How does a binder grip a surface where greasy side chains lie among charged ones? It has to cover the nonpolar patches while leaving buried polar groups with partners. That is the problem posed by this site on a helix-turn-helix domain containing protein, and the binder is a nanobody.

Target sequence: MSPQAQKLLKYLKKHKKIQPLEALKELGIYRLSARILDLRNDGISITTNRIQVKNRQKEICVVAEYKLEAR

Starting nanobody: QVQLQESGGGLVQAGGSLRLSCAASGTISRDGFFGWYRQAPGKERELVASIIPGEPPAYADSVKGRFTISRDNAKNTVYLQMNSLKPEDTAVYYCAVEQVVVYDGLGYEIYWGQGTQVTVSS

Folding the sequences together gives this model.
Amino acid sequence: MSPQAQKLLKYLKKHKKIQPLEALKELGIYRLSARILDLRNDGISITTNRIQVKNRQKEICVVAEYKLEAR
Amino acid sequence: QVQLQESGGGLVQAGGSLRLSCAASGTISRDGFFGWYRQAPGKERELVASIIPGEPPAYADSVKGRFTISRDNAKNTVYLQMNSLKPEDTAVYYCAVEQVVVYDGLGYEIYWGQGTQVTVSS
């Protein structure tokens, strides 16, 4: 498991969910979807939701939110 | 900077098909969200189909089974195949890209195409 994937797993165990902005800001992860695939390939159960968020211009954006599942 | 250009709209009879294209240029994240939205007169713009990396495409209930979104990574182009068209599908269709950008602080940005009109006659 890569260093970035290990950071991501630690973050998800603590916070349960993550969005692309948080991944870049908190973990330096540019390609969150690729790191999520790495965790899924290691048997970690992660679901994806499409959620609405507001950007700085108060525009609605749809982004992926990845959630760590117990099972 | 992301620039989007839609094409493929037009007038079609109910039951017919159209294929929309969205050519994207500029700095596009590999984790970017691509979506097709539509807006009918007097209504809110709605998301009808979307792609994010590593996930199956998602569709609004009103278009499931009739519309298919796909992406050609080599051409940086997204398509919307619209089959079994109904008058209720009449709208301006917009392509959008939604991604994290860093050029003025970290944040989400959405980029829109200019729209292409789809008109479905009964």

Residues are numbered sequentially along each chain, without an antibody numbering scheme. All structures and changes in binding described here are computed, and none is confirmed by experiment.

At the start, the nanobody's CDR1 loop meets the target around Arg31 and Ser33, and CDR2 lies against target Arg40 and Arg50. CDR3 spans the target's helical Pro20 and Leu21 and the strand carrying Cys61, Val62 and Val63. Each mutant is made from, and compared with, the best design so far.

Is the mutant with V100I and L106A a stronger binder than the starting design?

Prediction: Yes, stronger. In CDR3, Ile100 rests on target Pro20 and Leu21 as valine does, with an extra carbon that may fill the space better. Ala106 gives up leucine's packing on target Leu21, Leu24 and Lys25 but keeps its backbone hydrogen bond to Arg56. Binder Tyr108 loses its bond to target Gln19. Neither replacement can be credited alone, and both are carried forward.

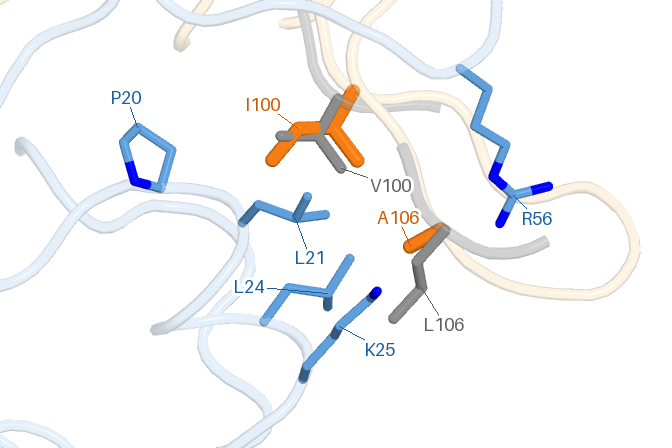
V100I and L106A beside target Pro20, Leu21, Leu24, Lys25 and Arg56, with old side chains gray, new ones orange and target residues blue. Dashes in these pictures mark polar contacts in a single prediction; only those that persist from model to model count as bonds in the text.

Would Y108N make the nanobody bind any differently?

Prediction: Yes, more weakly. This CDR3 tyrosine lies against target Pro20, Leu21, Val53 and Val63 and hydrogen-bonds to the Leu21 backbone. Asparagine keeps only the main-chain bond to target Asn55, and is probably too short and polar to bridge helix and strands.

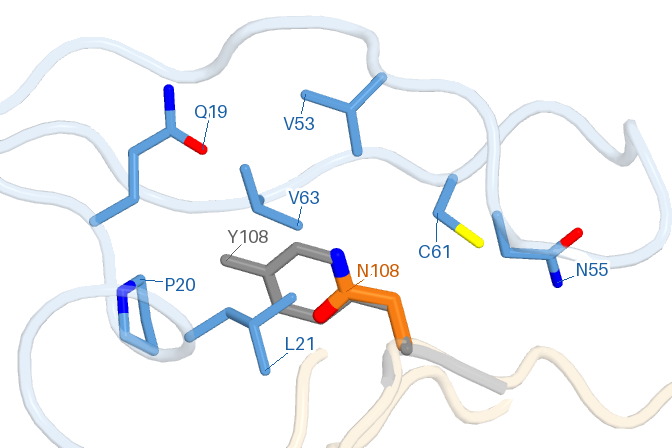
Y108N with target Gln19, Pro20, Leu21, Val53, Asn55 and Val63.

What happens to binding with A106L and E109Y?

Prediction: It is roughly unchanged. The restored Leu106 touches target Leu21 and Lys25, though the position's backbone bond to Arg56 goes. Tyr109 hydrogen-bonds to target Arg56, whereas the glutamate only grazes Asn55 and Gln57. Gains and losses may cancel, and neither replacement is kept.

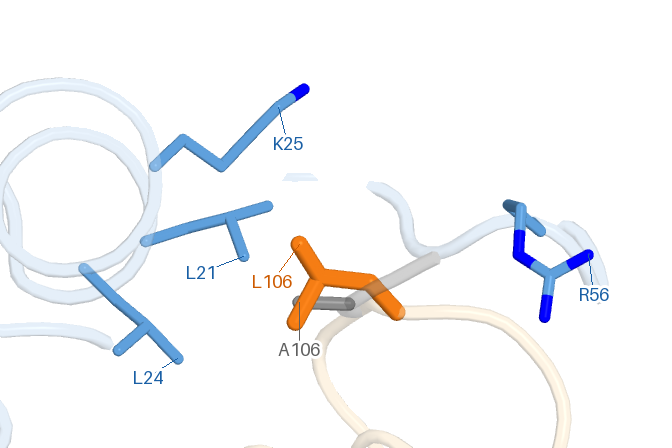
A106L with target Leu21, Leu24, Lys25 and Arg56.

With E98I, would the nanobody hold the target more firmly?

Prediction: Yes, more firmly. In CDR3, Glu98 lies on target Cys61 and Val62 and hydrogen-bonds to the Val62 backbone. Isoleucine keeps the packing without the bond, which suggests that a nonpolar side chain suits this strand better than a charge that must shed water. Nearby, binder Tyr108 trades target Pro20 for Cys61 and regains its bond to Gln19, while binder Glu109 bonds to target Gln57. E98I joins the best design so far.

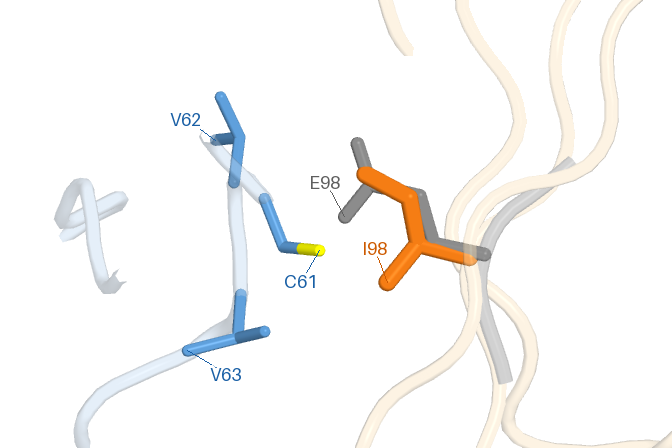
E98I with target Cys61, Val62 and Val63.

Does the mutant with A106T and G107L bind more strongly than the best design so far?

Prediction: No, more weakly. Thr106 extends alanine's contact with target Lys25 to Leu21 and Leu24, and Leu107 leans on target Arg56, which glycine hardly reaches. However, binder Gly105 loses its backbone bond to Arg56, and Tyr108 leaves target Cys61. The added bulk may distort this stretch of CDR3.

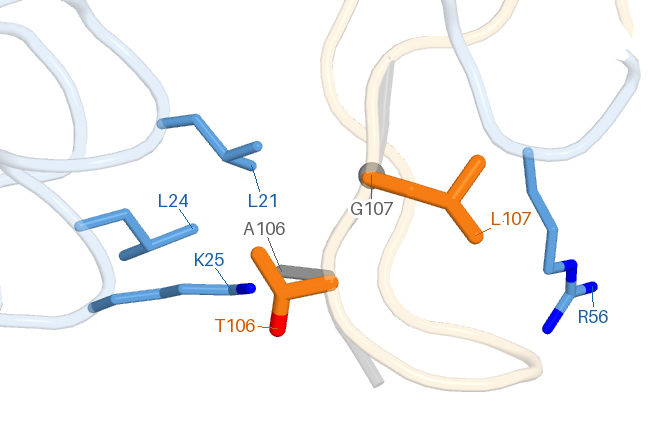
A106T and G107L with target Leu21, Leu24, Lys25 and Arg56.

Would S50P with I98V alter binding?

Prediction: No, essentially not. In CDR2, proline swaps serine's hydrogen bond to target Arg50 for packing against it. The smaller Val98 still covers target Cys61 but no longer reaches Val62. The pair seems tolerated, and is not carried forward.

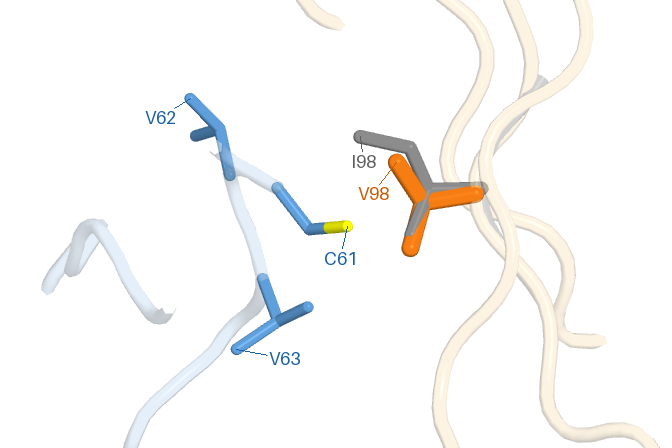
I98V with target Cys61, Val62 and Val63.

What happens to binding if S50P comes with E109Q?

Prediction: Very little. Pro50 again rests on target Arg50, while binder Pro56 and Ala58 lose their contacts with that arginine. Gln109 removes a negative charge near target Glu59 but also gives up the hydrogen bond to Gln57, so any relief from repulsion may be offset.

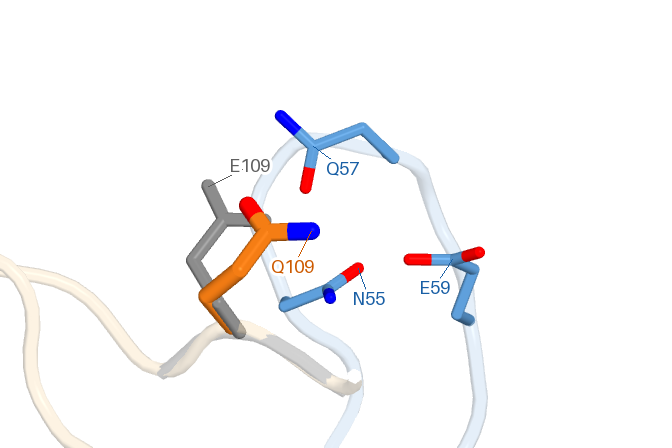
E109Q with target Asn55, Gln57 and Glu59.

Would I110F give a firmer hold?

Prediction: No, a far weaker one. Phenylalanine sits on target Glu59 and Cys61 just as the CDR3 isoleucine does, but its neighbours suffer. Binder Ile98 loses target Val62, and Tyr108 loses its backbone bond to target Asn55. The ring is probably too bulky to let the loop settle.

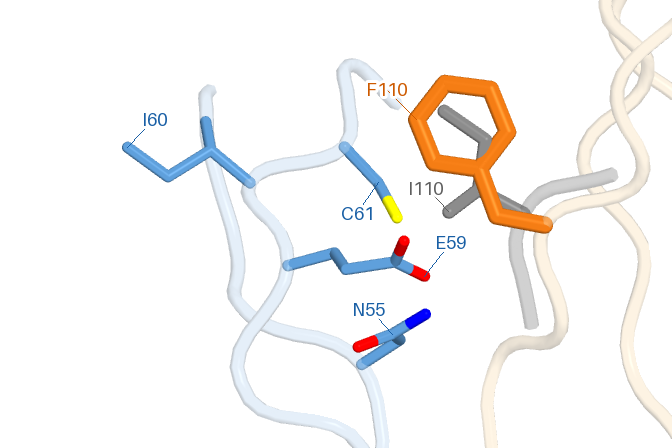
I110F with target Asn55, Glu59, Ile60 and Cys61.

Is the I51T mutant a stronger binder than the best design so far?

Prediction: No, it is equivalent. Both isoleucine and threonine at this CDR2 position merely brush target Arg50, so the added polarity presumably matters little to the interface.

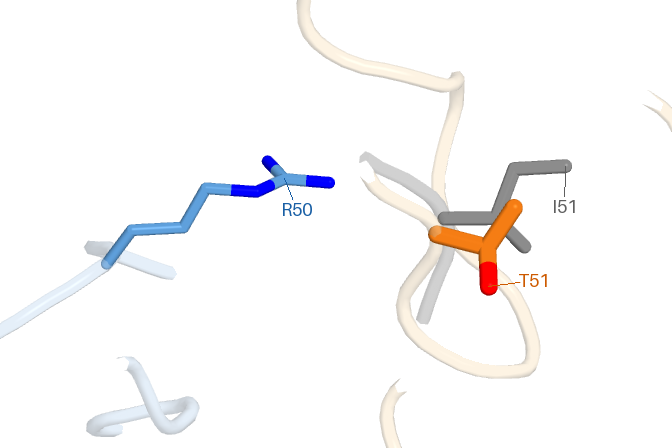
I51T with target Arg50.

Would D31I and I100F together make any difference to binding?

Prediction: Yes, it becomes much weaker. In CDR1, Asp31 lies against target Arg31 and hydrogen-bonds to the Ser33 side chain and the backbone of Leu32 and Ser33. Isoleucine makes no lasting contact there. Phe100 adds target Leu24 to Pro20 and Leu21, but binder Tyr108 and Glu109 lose their bonds to target Gln19 and Gln57. Losing the aspartate's bonds is a plausible cause, though the larger ring may contribute.

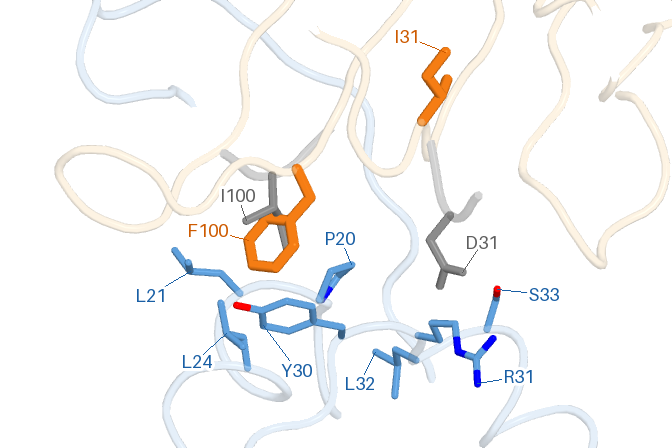
D31I and I100F with target Pro20, Leu21, Leu24, Arg31, Leu32 and Ser33.

What does D31E do to binding?

Prediction: It leaves it about the same. Glutamate still lies on target Arg31 and bonds to both the side chain and backbone of Ser33, although the bond to Leu32 goes. Keeping a carboxylate appears to preserve what matters here.

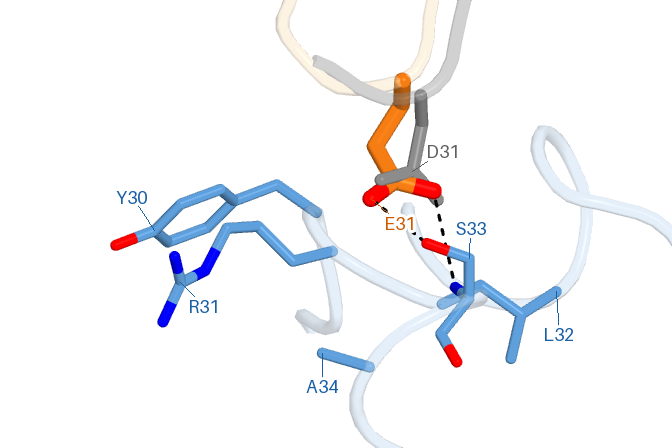
D31E with target Arg31, Leu32 and Ser33.

With G105D, would the nanobody grip more firmly?

Prediction: No, about as firmly as before. The new CDR3 aspartate forms a salt bridge with target Lys25 and packs on Arg56, retaining glycine's backbone bond to it. Binder Asp104 loses its own bond to Arg56. That loss, or competition from water, may cancel the salt bridge's benefit.

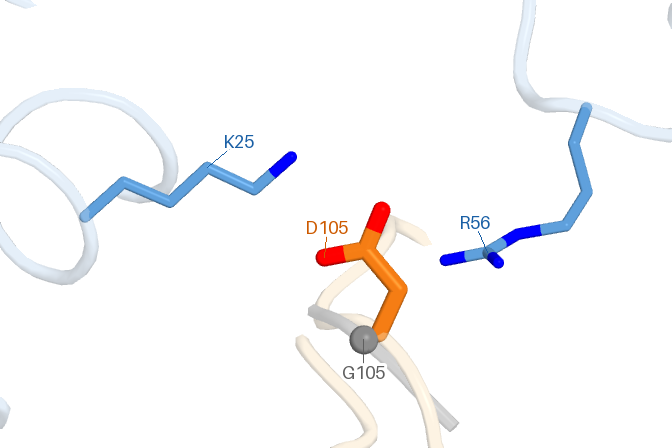
G105D with target Lys25 and Arg56.

Is the mutant with V102I and I110P stronger than the best design so far?

Prediction: No, the two are comparable. In CDR3, position 102 scarcely reaches target Leu24 with either side chain. Pro110 maintains isoleucine's packing on target Glu59 and Cys61, so a compact nonpolar residue seems sufficient, even though binder Ile98 slips off target Val62.

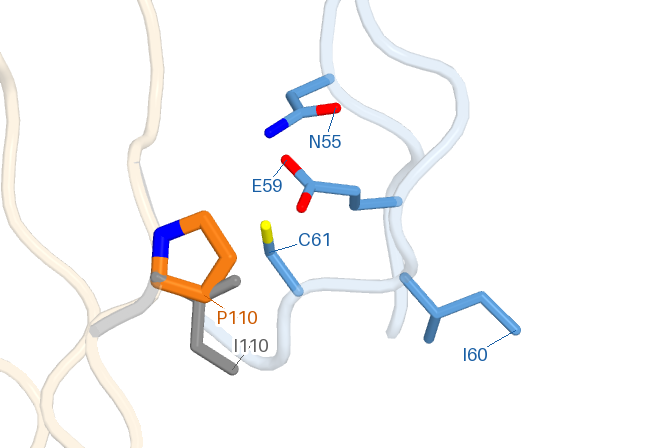
I110P with target Asn55, Glu59, Ile60 and Cys61.

Would A58W with Y108L change how the nanobody binds?

Prediction: Yes, it binds more weakly. Trp58 in CDR2 contacts target Arg50, as alanine already does. Leu108 keeps target Cys61, Val63 and the backbone bond to Asn55, but loses the packing on Leu21 and Val53 and the hydrogen bonds to Gln19 and Leu21. As with asparagine, the loss of tyrosine's reach and hydroxyl is a likely cause, though the tryptophan's share is unknown.

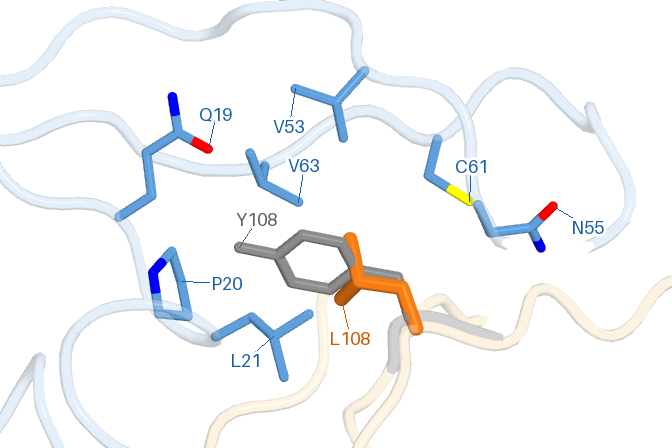
Y108L with target Gln19, Leu21, Val53, Asn55, Cys61 and Val63.

What happens to binding with I110G?

Prediction: It gets far weaker. Glycine abandons the packing on target Glu59 and Cys61, and binder Tyr108 loses both Cys61 and its backbone bond to target Asn55. Taken with phenylalanine and proline, this suggests that position 110 needs enough bulk to support the loop without crowding it.

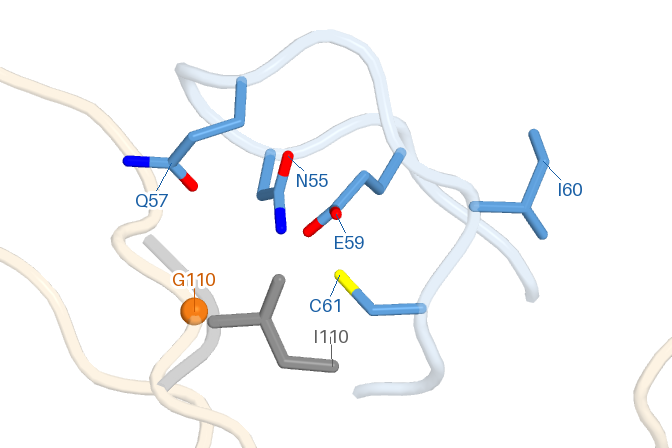
I110G with target Asn55, Gln57, Glu59 and Cys61.

Would D31V and I98L tighten the hold?

Prediction: No, they loosen it. Val31, like isoleucine, forfeits the hydrogen bonds to target Leu32 and Ser33. Leu98 stays on target Cys61 but moves from Val62 to Val63, and binder Ile100 loses target Leu21. Either replacement could contribute, although both mutants with a nonpolar residue at 31 fare worse.

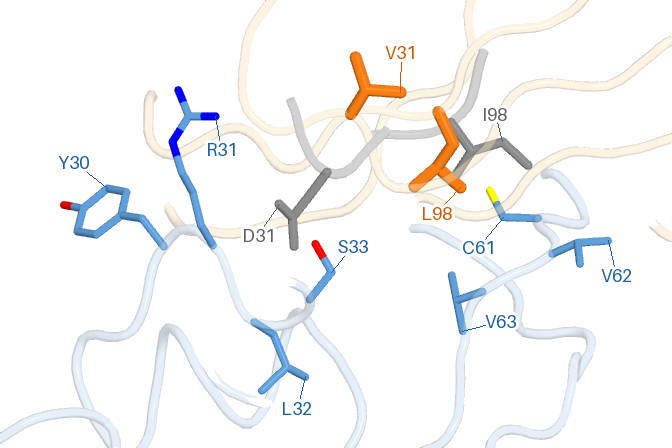
D31V and I98L with target Arg31, Leu32, Ser33, Cys61, Val62 and Val63.

Is the F33N mutant a stronger binder than the best design so far?

Prediction: No, it is about equal. In CDR1, phenylalanine packs on target Val62, whereas asparagine hydrogen-bonds to that residue's backbone. Binder Asp31 also gains a salt bridge with target Arg31. The polar contacts may make up for the lost ring.

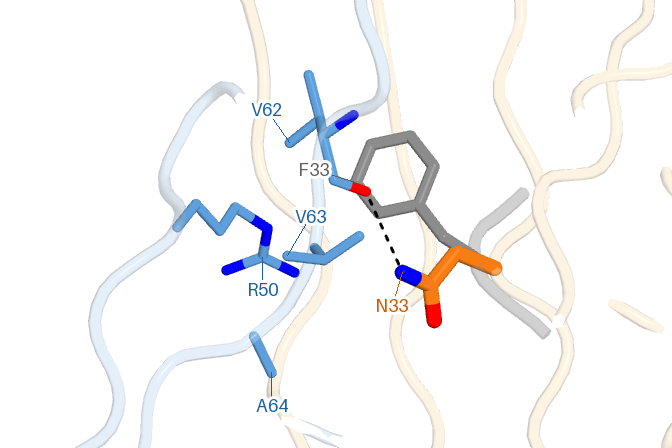
F33N with target Arg50, Val62, Val63 and Ala64.

The best design overall carries E98I, V100I and L106A. It is predicted to bind far better than the starting nanobody, with a confidently modelled interface.

Final sequence: QVQLQESGGGLVQAGGSLRLSCAASGTISRDGFFGWYRQAPGKERELVASIIPGEPPAYADSVKGRFTISRDNAKNTVYLQMNSLKPEDTAVYYCAVIQIVVYDGAGYEIYWGQGTQVTVSS

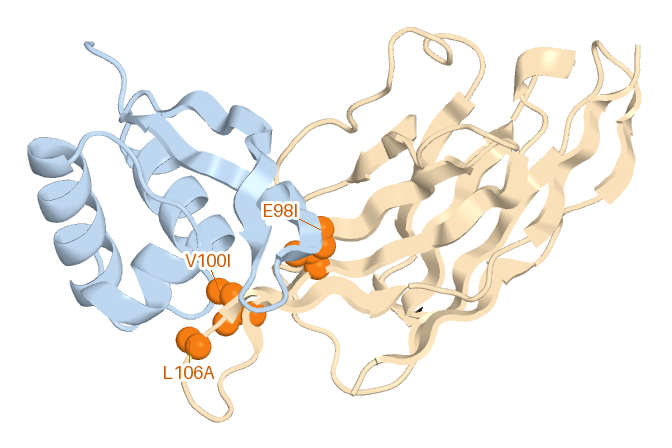
The final complex, with the target pale blue, the nanobody pale orange and the side chains that differ from the start as orange spheres.

What does this target want from a binder? The predictions favor a closely fitted, largely nonpolar CDR3. That means isoleucine rather than glutamate at 98 against target Cys61 and Val62, tyrosine at 108 bridging helix and strands, and a medium-sized nonpolar residue at 110 on target Glu59 and Cys61. Ile100 over target Pro20 and Leu21 and a small Ala106 are favored as a pair. In CDR1, the predictions favor a carboxylate at 31 to hydrogen-bond with target Ser33.

They argue against glycine or phenylalanine at 110 and asparagine at 108. Less certainly, because these come with other replacements, they also disfavor leucine at 108, nonpolar residues at 31 and added bulk at 106 and 107 together. An extra contact, even a salt bridge, need not improve predicted binding, particularly when neighbouring residues lose theirs.